A nanobody against a DUF4288 domain-containing protein

The surface this nanobody covers on its target, a DUF4288 domain-containing protein from Rhizobiaceae, is largely hydrophobic. Leucine-rich helices lie beside strands bearing aromatic and aliphatic side chains, with an acidic loop nearby.

Target sequence: MTTLYAYEVSPITNPDRLYFAATLDECRSAAQQQRSELRDDPEYGEVEPMPIYRVNMEIPDLQTLLDGLNNGDDLTNAIIIDRTLVETVSD

Starting nanobody: QLQLVESGGGLVQAGGSMRLSCAASGSISNSIDGWHRQAPGKQRELVAAIFGDQTAYDDSVKGRFTISRDNTKNTVYLQMNSLKVEDTAVYYCARFDLSGYSDTYWGQGTQVTVSS

Predicted complex (target, then binder):
Amino acid sequence: MTTLYAYEVSPITNPDRLYFAATLDECRSAAQQQRSELRDDPEYGEVEPMPIYRVNMEIPDLQTLLDGLNNGDDLTNAIIIDRTLVETVSD
Amino acid sequence: QLQLVESGGGLVQAGGSMRLSCAASGSISNSIDGWHRQAPGKQRELVAAIFGDQTAYDDSVKGRFTISRDNTKNTVYLQMNSLKVEDTAVYYCARFDLSGYSDTYWGQGTQVTVSS
Repeated sequence: MTTLYAYEVSPITNPDRLYFAATLDECRSAAQQQRSELRDDPEYGEVEPMPIYRVNMEIPDLQTLLDGLNNGDDLTNAIIIDRTLVETVSD
Repeated sequence: QLQLVESGGGLVQAGGSMRLSCAASGSISNSIDGWHRQAPGKQRELVAAIFGDQTAYDDSVKGRFTISRDNTKNTVYLQMNSLKVEDTAVYYCARFDLSGYSDTYWGQGTQVTVSS
């Protein structure tokens, strides 16, 4: 079991779009920076509060992994075991 | 941009051993790394994968192949023992990288030929 941190960019309008980092501090800093970039983008809508999760992950079975890699699929949901909300980044 | 470079392939006699290396130009701390192979006329198959301290193997190589990685060298290895003629293939390393943006990378491949 491997643990990472992830922030979710638009949990209300586009859930499960996650960005990962190795530590909580790195994850928080990345989320804060993306919030600043999105607020400066006149074409982007409202910037939602961004939850940060501690995410436990495992290698999926080889058939699932092979299929995802061959098809270019996003494997993130296949490797996540659970997630726990640890903070929310807002302005 | 992240690059993966395989090395270590070549010609080996059946029953022999060989070690493949996959060097990355960037950190591998947040990735699932794997070795794939493709023999002539066959589909590419996943041979072994590693994520953190977790490993997984195809049944055809269990007990003979070992995947490992050295984070200080950003390198993933495949130790292949008791090689068989049917292990002959082009071996590719692949990475599913979770650092920031989830991206998939492939190496260019290295030929392994096992002679009887």

Numbering runs sequentially along each chain, without an antibody scheme. At the outset, the binder's CDR2 lies against target M57 and I59, its CDR3 reaches from target Y19 to L75, and its framework L46 rests on target L62, L65 and L66. All structures and binding changes here are a computational model's predictions, not experimental observations. Each mutant is made from, and compared with, the current lead, initially the starting nanobody.

1. Binder L98 rests against target F20 and I79, and binder Y101 against target Y19. Does the CDR3 mutant with L98->F and Y101->G lose affinity? No, it is predicted to gain affinity, and becomes the current lead. F98 meets target L4, F20 and M57, while G101 makes no lasting contact. Binder F96 also reaches target I79, and binder S102 hydrogen-bonds to target T76. The ring may fill the hydrophobic patch better, but the two mutations cannot be judged separately.

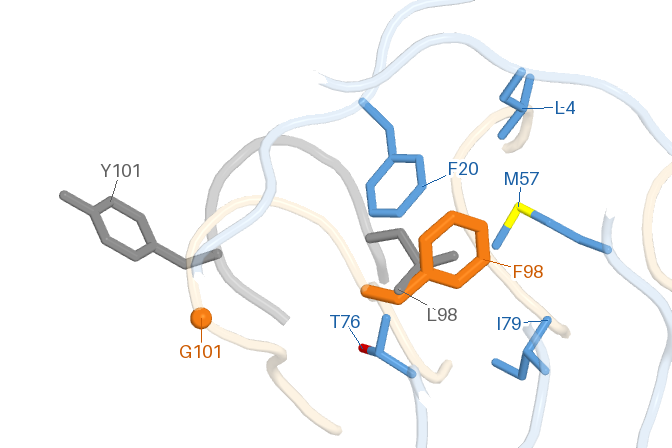
L98->F and Y101->G, with old side chains in gray, new in orange, and target residues including L4, F20 and M57 in blue. The close-ups each come from a single predicted structure, whose polar contacts are dashed; some don't hold up in repeat predictions, and the text doesn't count them.

2. Binder S99 touches target F20 and hydrogen-bonds to its backbone, while G101 has no steady partner. Is S99->W with G101->W affinity-enhancing, affinity-reducing or neutral? Strongly affinity-reducing, the model predicts. The binder sits differently, with W101 against target Y19 and W99 finding no stable contact. Losing the serine's bond may contribute, as may the added bulk.

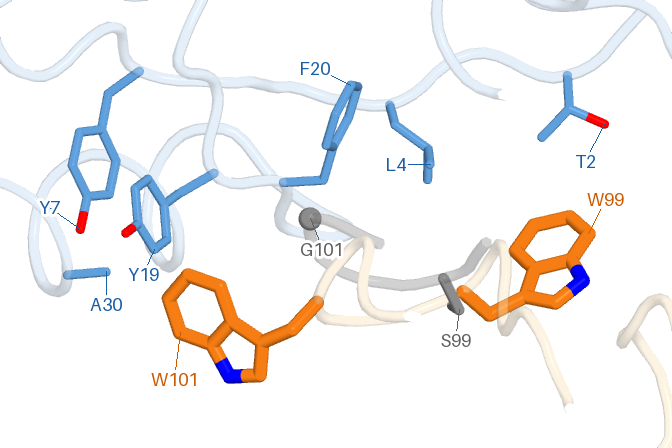
S99->W and G101->W near target Y19 and F20, with the old binder overlaid on the new pose.

3. Binder G52, in CDR2, only grazes target T2, and S99 holds the backbone of target F20. Which label fits G52->L with S99->R: beneficial, detrimental or neutral? Detrimental, by a large predicted margin. L52 contacts target T2 and L4, while R99 leaves F20 for target Y19. The new contacts apparently cannot replace the serine's, though either mutation could be responsible.

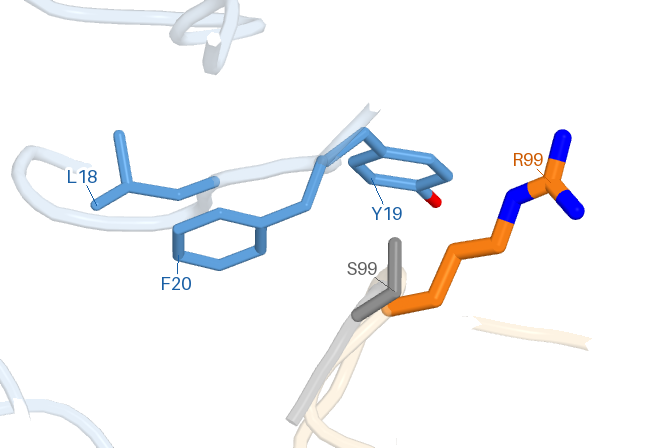
S99->R beside target L18, Y19 and F20.

4. Binder F51, in CDR2, lies against target T2, L4, M57 and I59. Does F51->L disrupt association? No, predicted association is promoted, and this mutant becomes the current lead. L51 contacts target M57, E58 and I59, and its backbone hydrogen-bonds to target T2. Binder A56 now reaches target I59 too, suggesting that the smaller side chain lets CDR2 settle more snugly.

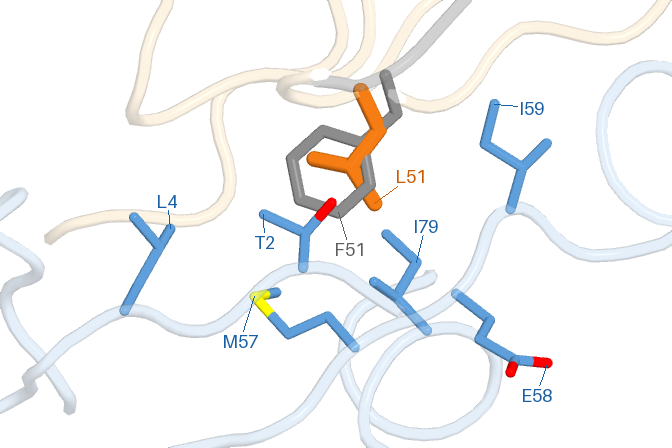
F51->L among target T2, M57, E58 and I59.

5. Binder A49, in CDR2, touches target I59. Does the A49->F mutant lose affinity? Yes, the predicted loss is large. F49 lies against target L65 and L69 instead, and binder S99 loses its packing against target F20. A ring in a space suited to a methyl group probably shifts the binder.

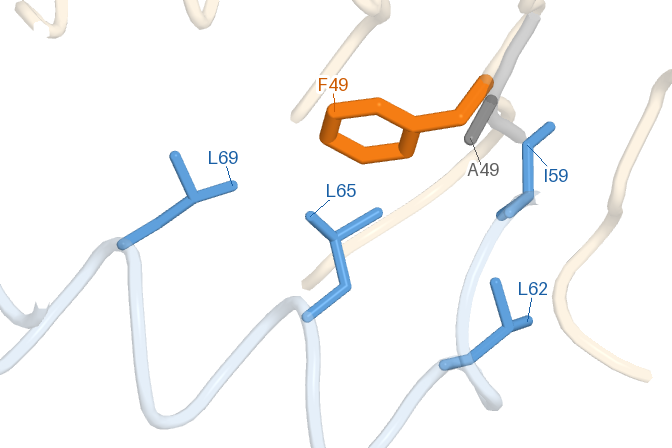
A49->F with target I59, L65 and L69.

6. Binder Q54, in CDR2, touches target M1, E58 and I59, and hydrogen-bonds to T2 and the backbones of M57 and I59. Does Q54->R enhance affinity, reduce it or leave it alone? It reduces computed affinity. R54 still touches M1 and I59 and forms a salt bridge with E58, but the glutamine's hydrogen bonds vanish, and binder A56 leaves target L62. An amide both donates and accepts hydrogen bonds, which likely suits this exposed backbone better than a charge does.

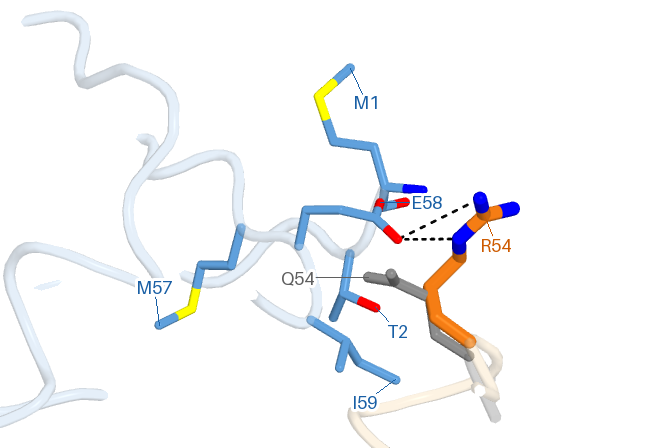
Q54->R near target M1, T2, E58 and I59.

7. Binder S102, in CDR3, hydrogen-bonds to target D74 and T76. Is S102->I beneficial, detrimental or neutral? Highly detrimental in the prediction. I102 merely brushes T76. Its side chain cannot form hydrogen bonds, so it probably gives up a polar attachment for almost no packing in return.

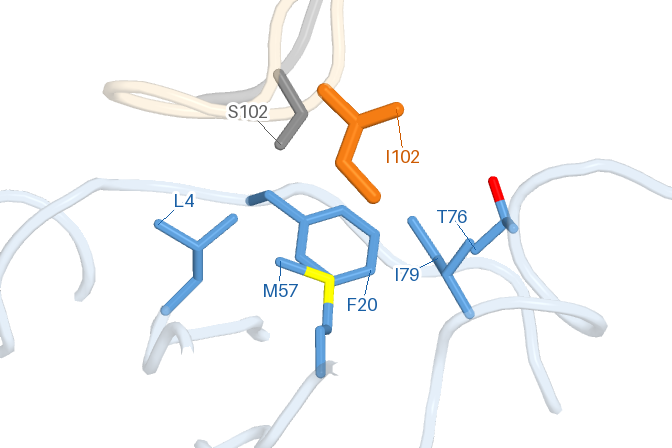
S102->I with target F20, T76 and I79, the old binder overlaid on the new pose.

8. Consider the same serine, bonded to target D74 and T76. Does S102->D disrupt association? No, modelled association is essentially unaffected, and the current lead keeps serine. D102 retains the bond to T76 but sits near the like charge of D74. The backbone of binder G100 gains a hydrogen bond to target R17, while binder F96 loses touch with D74. Gains and penalties may roughly cancel.

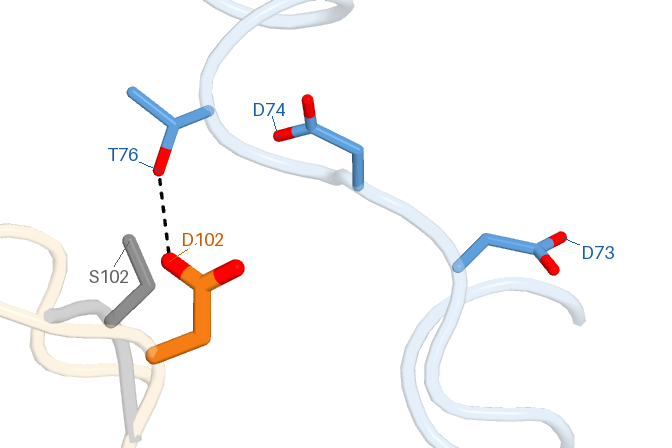
S102->D beside target D73, D74 and T76.

9. Binder F96, in CDR3, rests on target D74, L75 and I79. Does the F96->N mutant lose affinity? No, predicted affinity is about preserved, though the mutation is not carried forward. N96 touches only L75, and binder S102 trades its bonds to target D74 and T76 for one to the L75 backbone. That rearrangement may offset the missing ring.

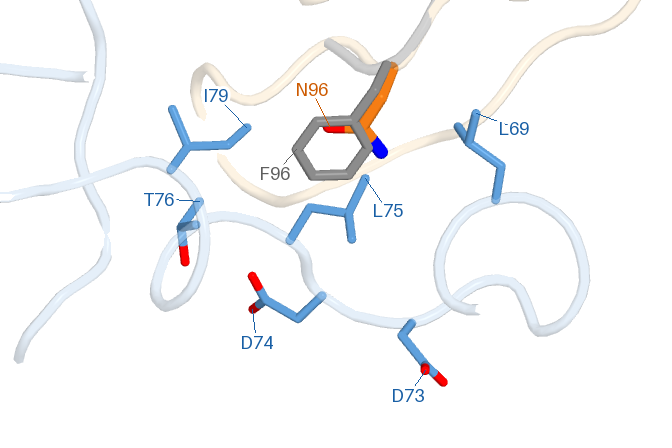
F96->N near target D74, L75 and I79.

10. Binder F96 therefore still lies on target D74, L75 and I79. How would you classify F96->R: affinity-enhancing, affinity-reducing or neutral? Sharply affinity-reducing, as computed. R96 hydrogen-bonds to the backbone of target G68 and touches L69, G72 and L75. Despite some new packing elsewhere, binder L51, F98 and S99 lose packing against target M57, L4 and F20, respectively. Accommodating the long, charged side chain seems to disturb the fit along the strands.

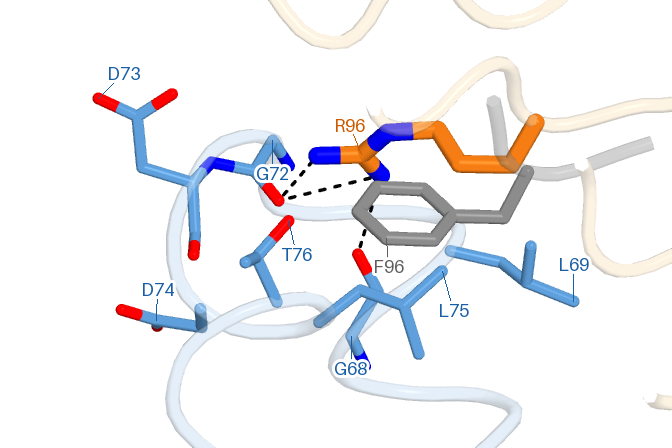
F96->R with target G68, L69, G72 and L75.

11. Binder F98 sits against target L4, F20 and M57, and S99 bonds to the F20 backbone. Would you call F98->V with S99->L beneficial, detrimental or neutral? Severely detrimental, by prediction. The model cannot place this binder reliably, so no new contacts can explain the result. Removing a ring and a hydroxyl together plausibly loosens CDR3.

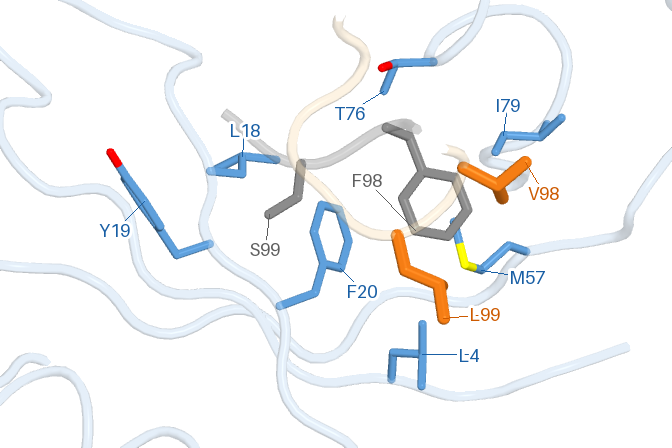
F98->V and S99->L with target L4, F20 and M57.

12. Return to binder F96, against target D74, L75 and I79. Does F96->D disrupt association? Yes, association is predicted to weaken. D96 touches target L69 and L75. Binder S102 loses its bonds to target D74 and T76, and S99 shifts its packing from target F20 to Y19. Since the similarly sized asparagine is tolerated, negative charge near the acidic loop is the likely problem.

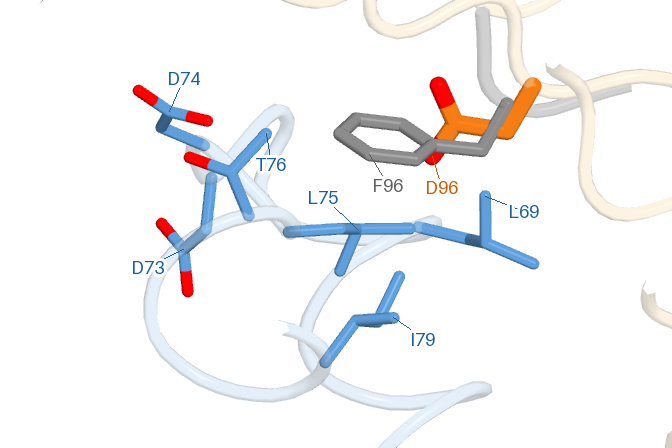
F96->D near target D73, D74 and L75.

13. Binder Q54 hydrogen-bonds to target T2, M57 and I59, and binder S99 to target F20. Does the mutant with Q54->W and S99->W lose affinity? Yes, computed affinity falls steeply. No dependable bound arrangement emerges, leaving its contacts uncertain. Two bulky rings probably cannot reproduce the close polar fit of the residues they replace.

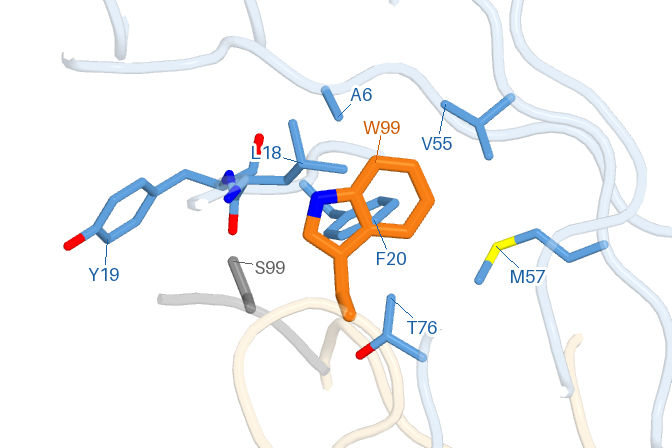
S99->W near target Y19 and F20, with the mutant overlaid on the earlier design's pose.

14. Binder A56, in CDR2, touches target I59 and L62, while F96 touches target D74, L75 and I79. Is A56->W with F96->V enhancing, reducing or neutral for affinity? Greatly reducing, according to the model. W56 keeps only L62, and V96 meets target L69 and L75. Despite some gains elsewhere, binder S102 loses its hydrogen bonds and S99 its packing against target F20. Crowding at 56, lost reach at 96, or both may be responsible.

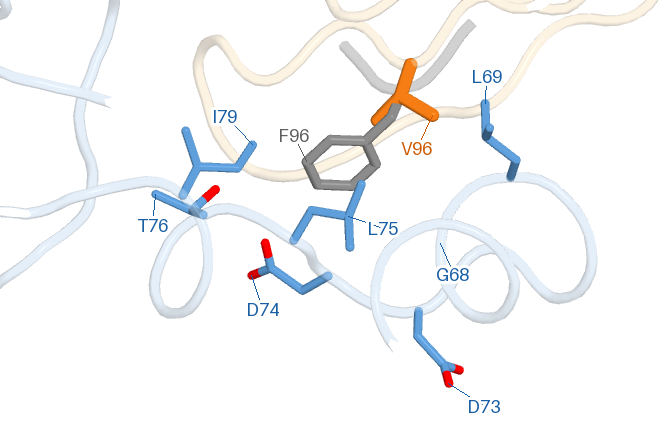
F96->V among target L69, L75 and I79.

15. Binder G52 skims target T2, and F96 lies on target D74, L75 and I79. Which label suits G52->V with F96->Y: beneficial, detrimental or neutral? Beneficial in the prediction, and both mutations enter the current lead. V52 rests against T2. Y96 contacts target L69, L75 and I79 and hydrogen-bonds to D74 and the L75 backbone. A ring with a hydroxyl seems suited to this partly hydrophobic, partly polar site, though valine may share the credit.

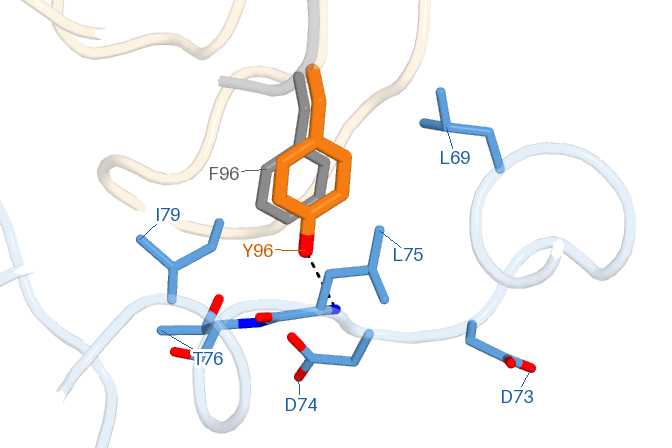
F96->Y with target L69, D74, L75 and I79.

16. Binder S99 bonds to the backbone of target F20, and binder G100 pairs backbone to backbone with target L18. Does S99->Y with G100->V disrupt association? Yes, modelled association is badly disrupted. Y99 lies against target Y19, V100 scarcely reaches target R17, and both bonds are gone. Larger residues probably keep this turn from lining up with the target's strand.

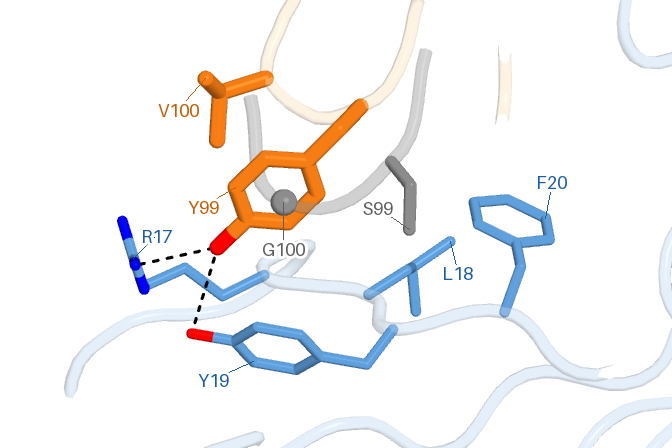
S99->Y and G100->V beside target R17, L18, Y19 and F20.

17. Binder I50, in CDR2, has only glancing contact with target I59, while G100 bonds to the backbone of target L18. Does the mutant with I50->L and G100->L lose affinity? Yes, a large loss is predicted. L50 remains marginal, but L100 exchanges the L18 bond for contact with target Y19, and binder S99 lets go of target F20. These changes point toward the glycine's replacement, without isolating it.

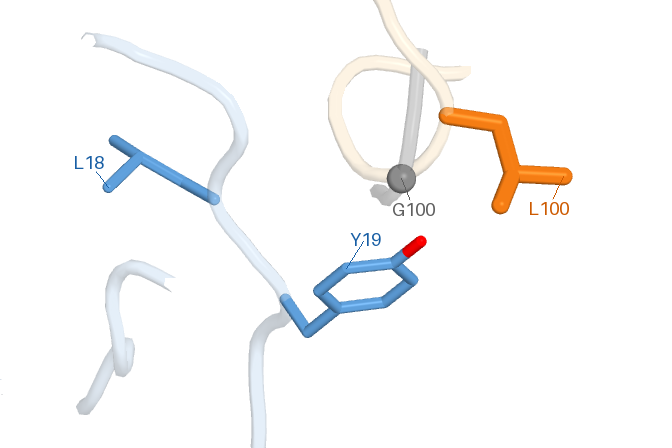
G100->L next to target L18 and Y19.

18. Binder A56 contacts target I59 and L62, and T104, in CDR3, contacts target L69. Does A56->M with T104->S enhance affinity, reduce it or do neither? It reduces predicted affinity. M56 retains only I59, while S104 keeps L69 and bonds to the backbone of target G68. Other helix contacts appear, but binder Y96 and S99 lose packing against target L69 and F20, respectively. The longer methionine may nudge the binder aside, though its role is not isolated.

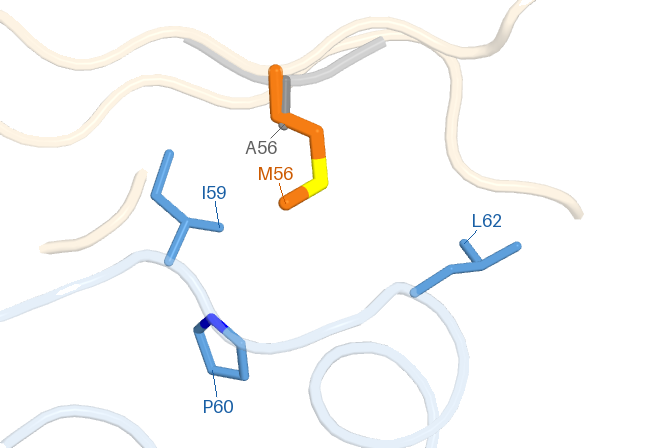
A56->M near target I59, P60 and L62.

19. Binder Y96 touches target L69, L75 and I79 and bonds to D74 and L75, while S99 bonds to target F20. Is Y96->E with S99->D beneficial, detrimental or neutral? Detrimental, the model predicts. E96 keeps only its packing against L75, whereas D99 preserves the F20 backbone bond and touches target Y19. Replacing the ring with an acid near D74 is a likely cost, and the surviving bond may explain why this mutant suffers less than others altered at 99.

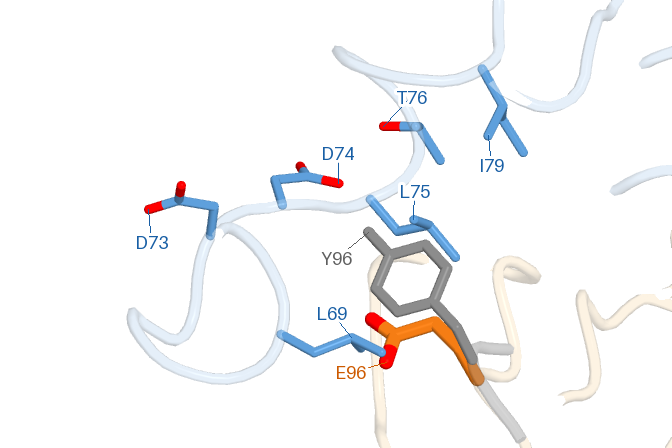
Y96->E with target D74, L75 and I79.

The best design overall is mutant 15, which ranks far above the start and has a confidently predicted interface. It carries F51->L, G52->V, F96->Y, L98->F and Y101->G.

Final nanobody: QLQLVESGGGLVQAGGSMRLSCAASGSISNSIDGWHRQAPGKQRELVAAILVDQTAYDDSVKGRFTISRDNTKNTVYLQMNSLKVEDTAVYYCARYDFSGGSDTYWGQGTQVTVSS

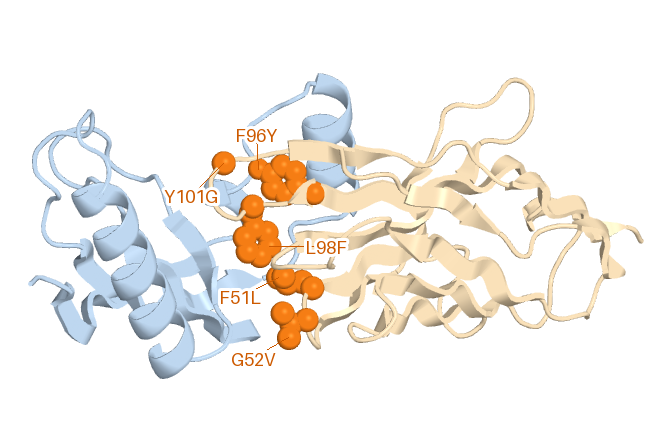
The whole final complex, with the target in pale blue, the binder in pale orange and side chains that differ from the start as orange spheres.

What, then, does this target want? The predictions favor hydrophobic side chains of the appropriate size: binder F98 against target L4, F20, M57 and I79, leucine over phenylalanine at binder 51, and small residues at 49 and probably 56. Binder L46 covers the helix leucines, although no mutant tests it. Tyrosine at 96, paired with valine at 52, supplies both packing and hydrogen bonds, yet asparagine shows that a ring at 96 is not essential.

Around that core, the predictions favor close polar contacts: binder Q54 along the backbone of target M57 and I59, binder S99 and G100 along the backbone of target F20 and L18, and a small hydrogen-bonding residue at binder 102 near target D74. They disfavor bulk at 49, arginine at 54, either charge at 96 and a hydrophobic side chain at 102. They also disfavor large residues at 99 and 100, although that evidence comes entirely from paired mutations.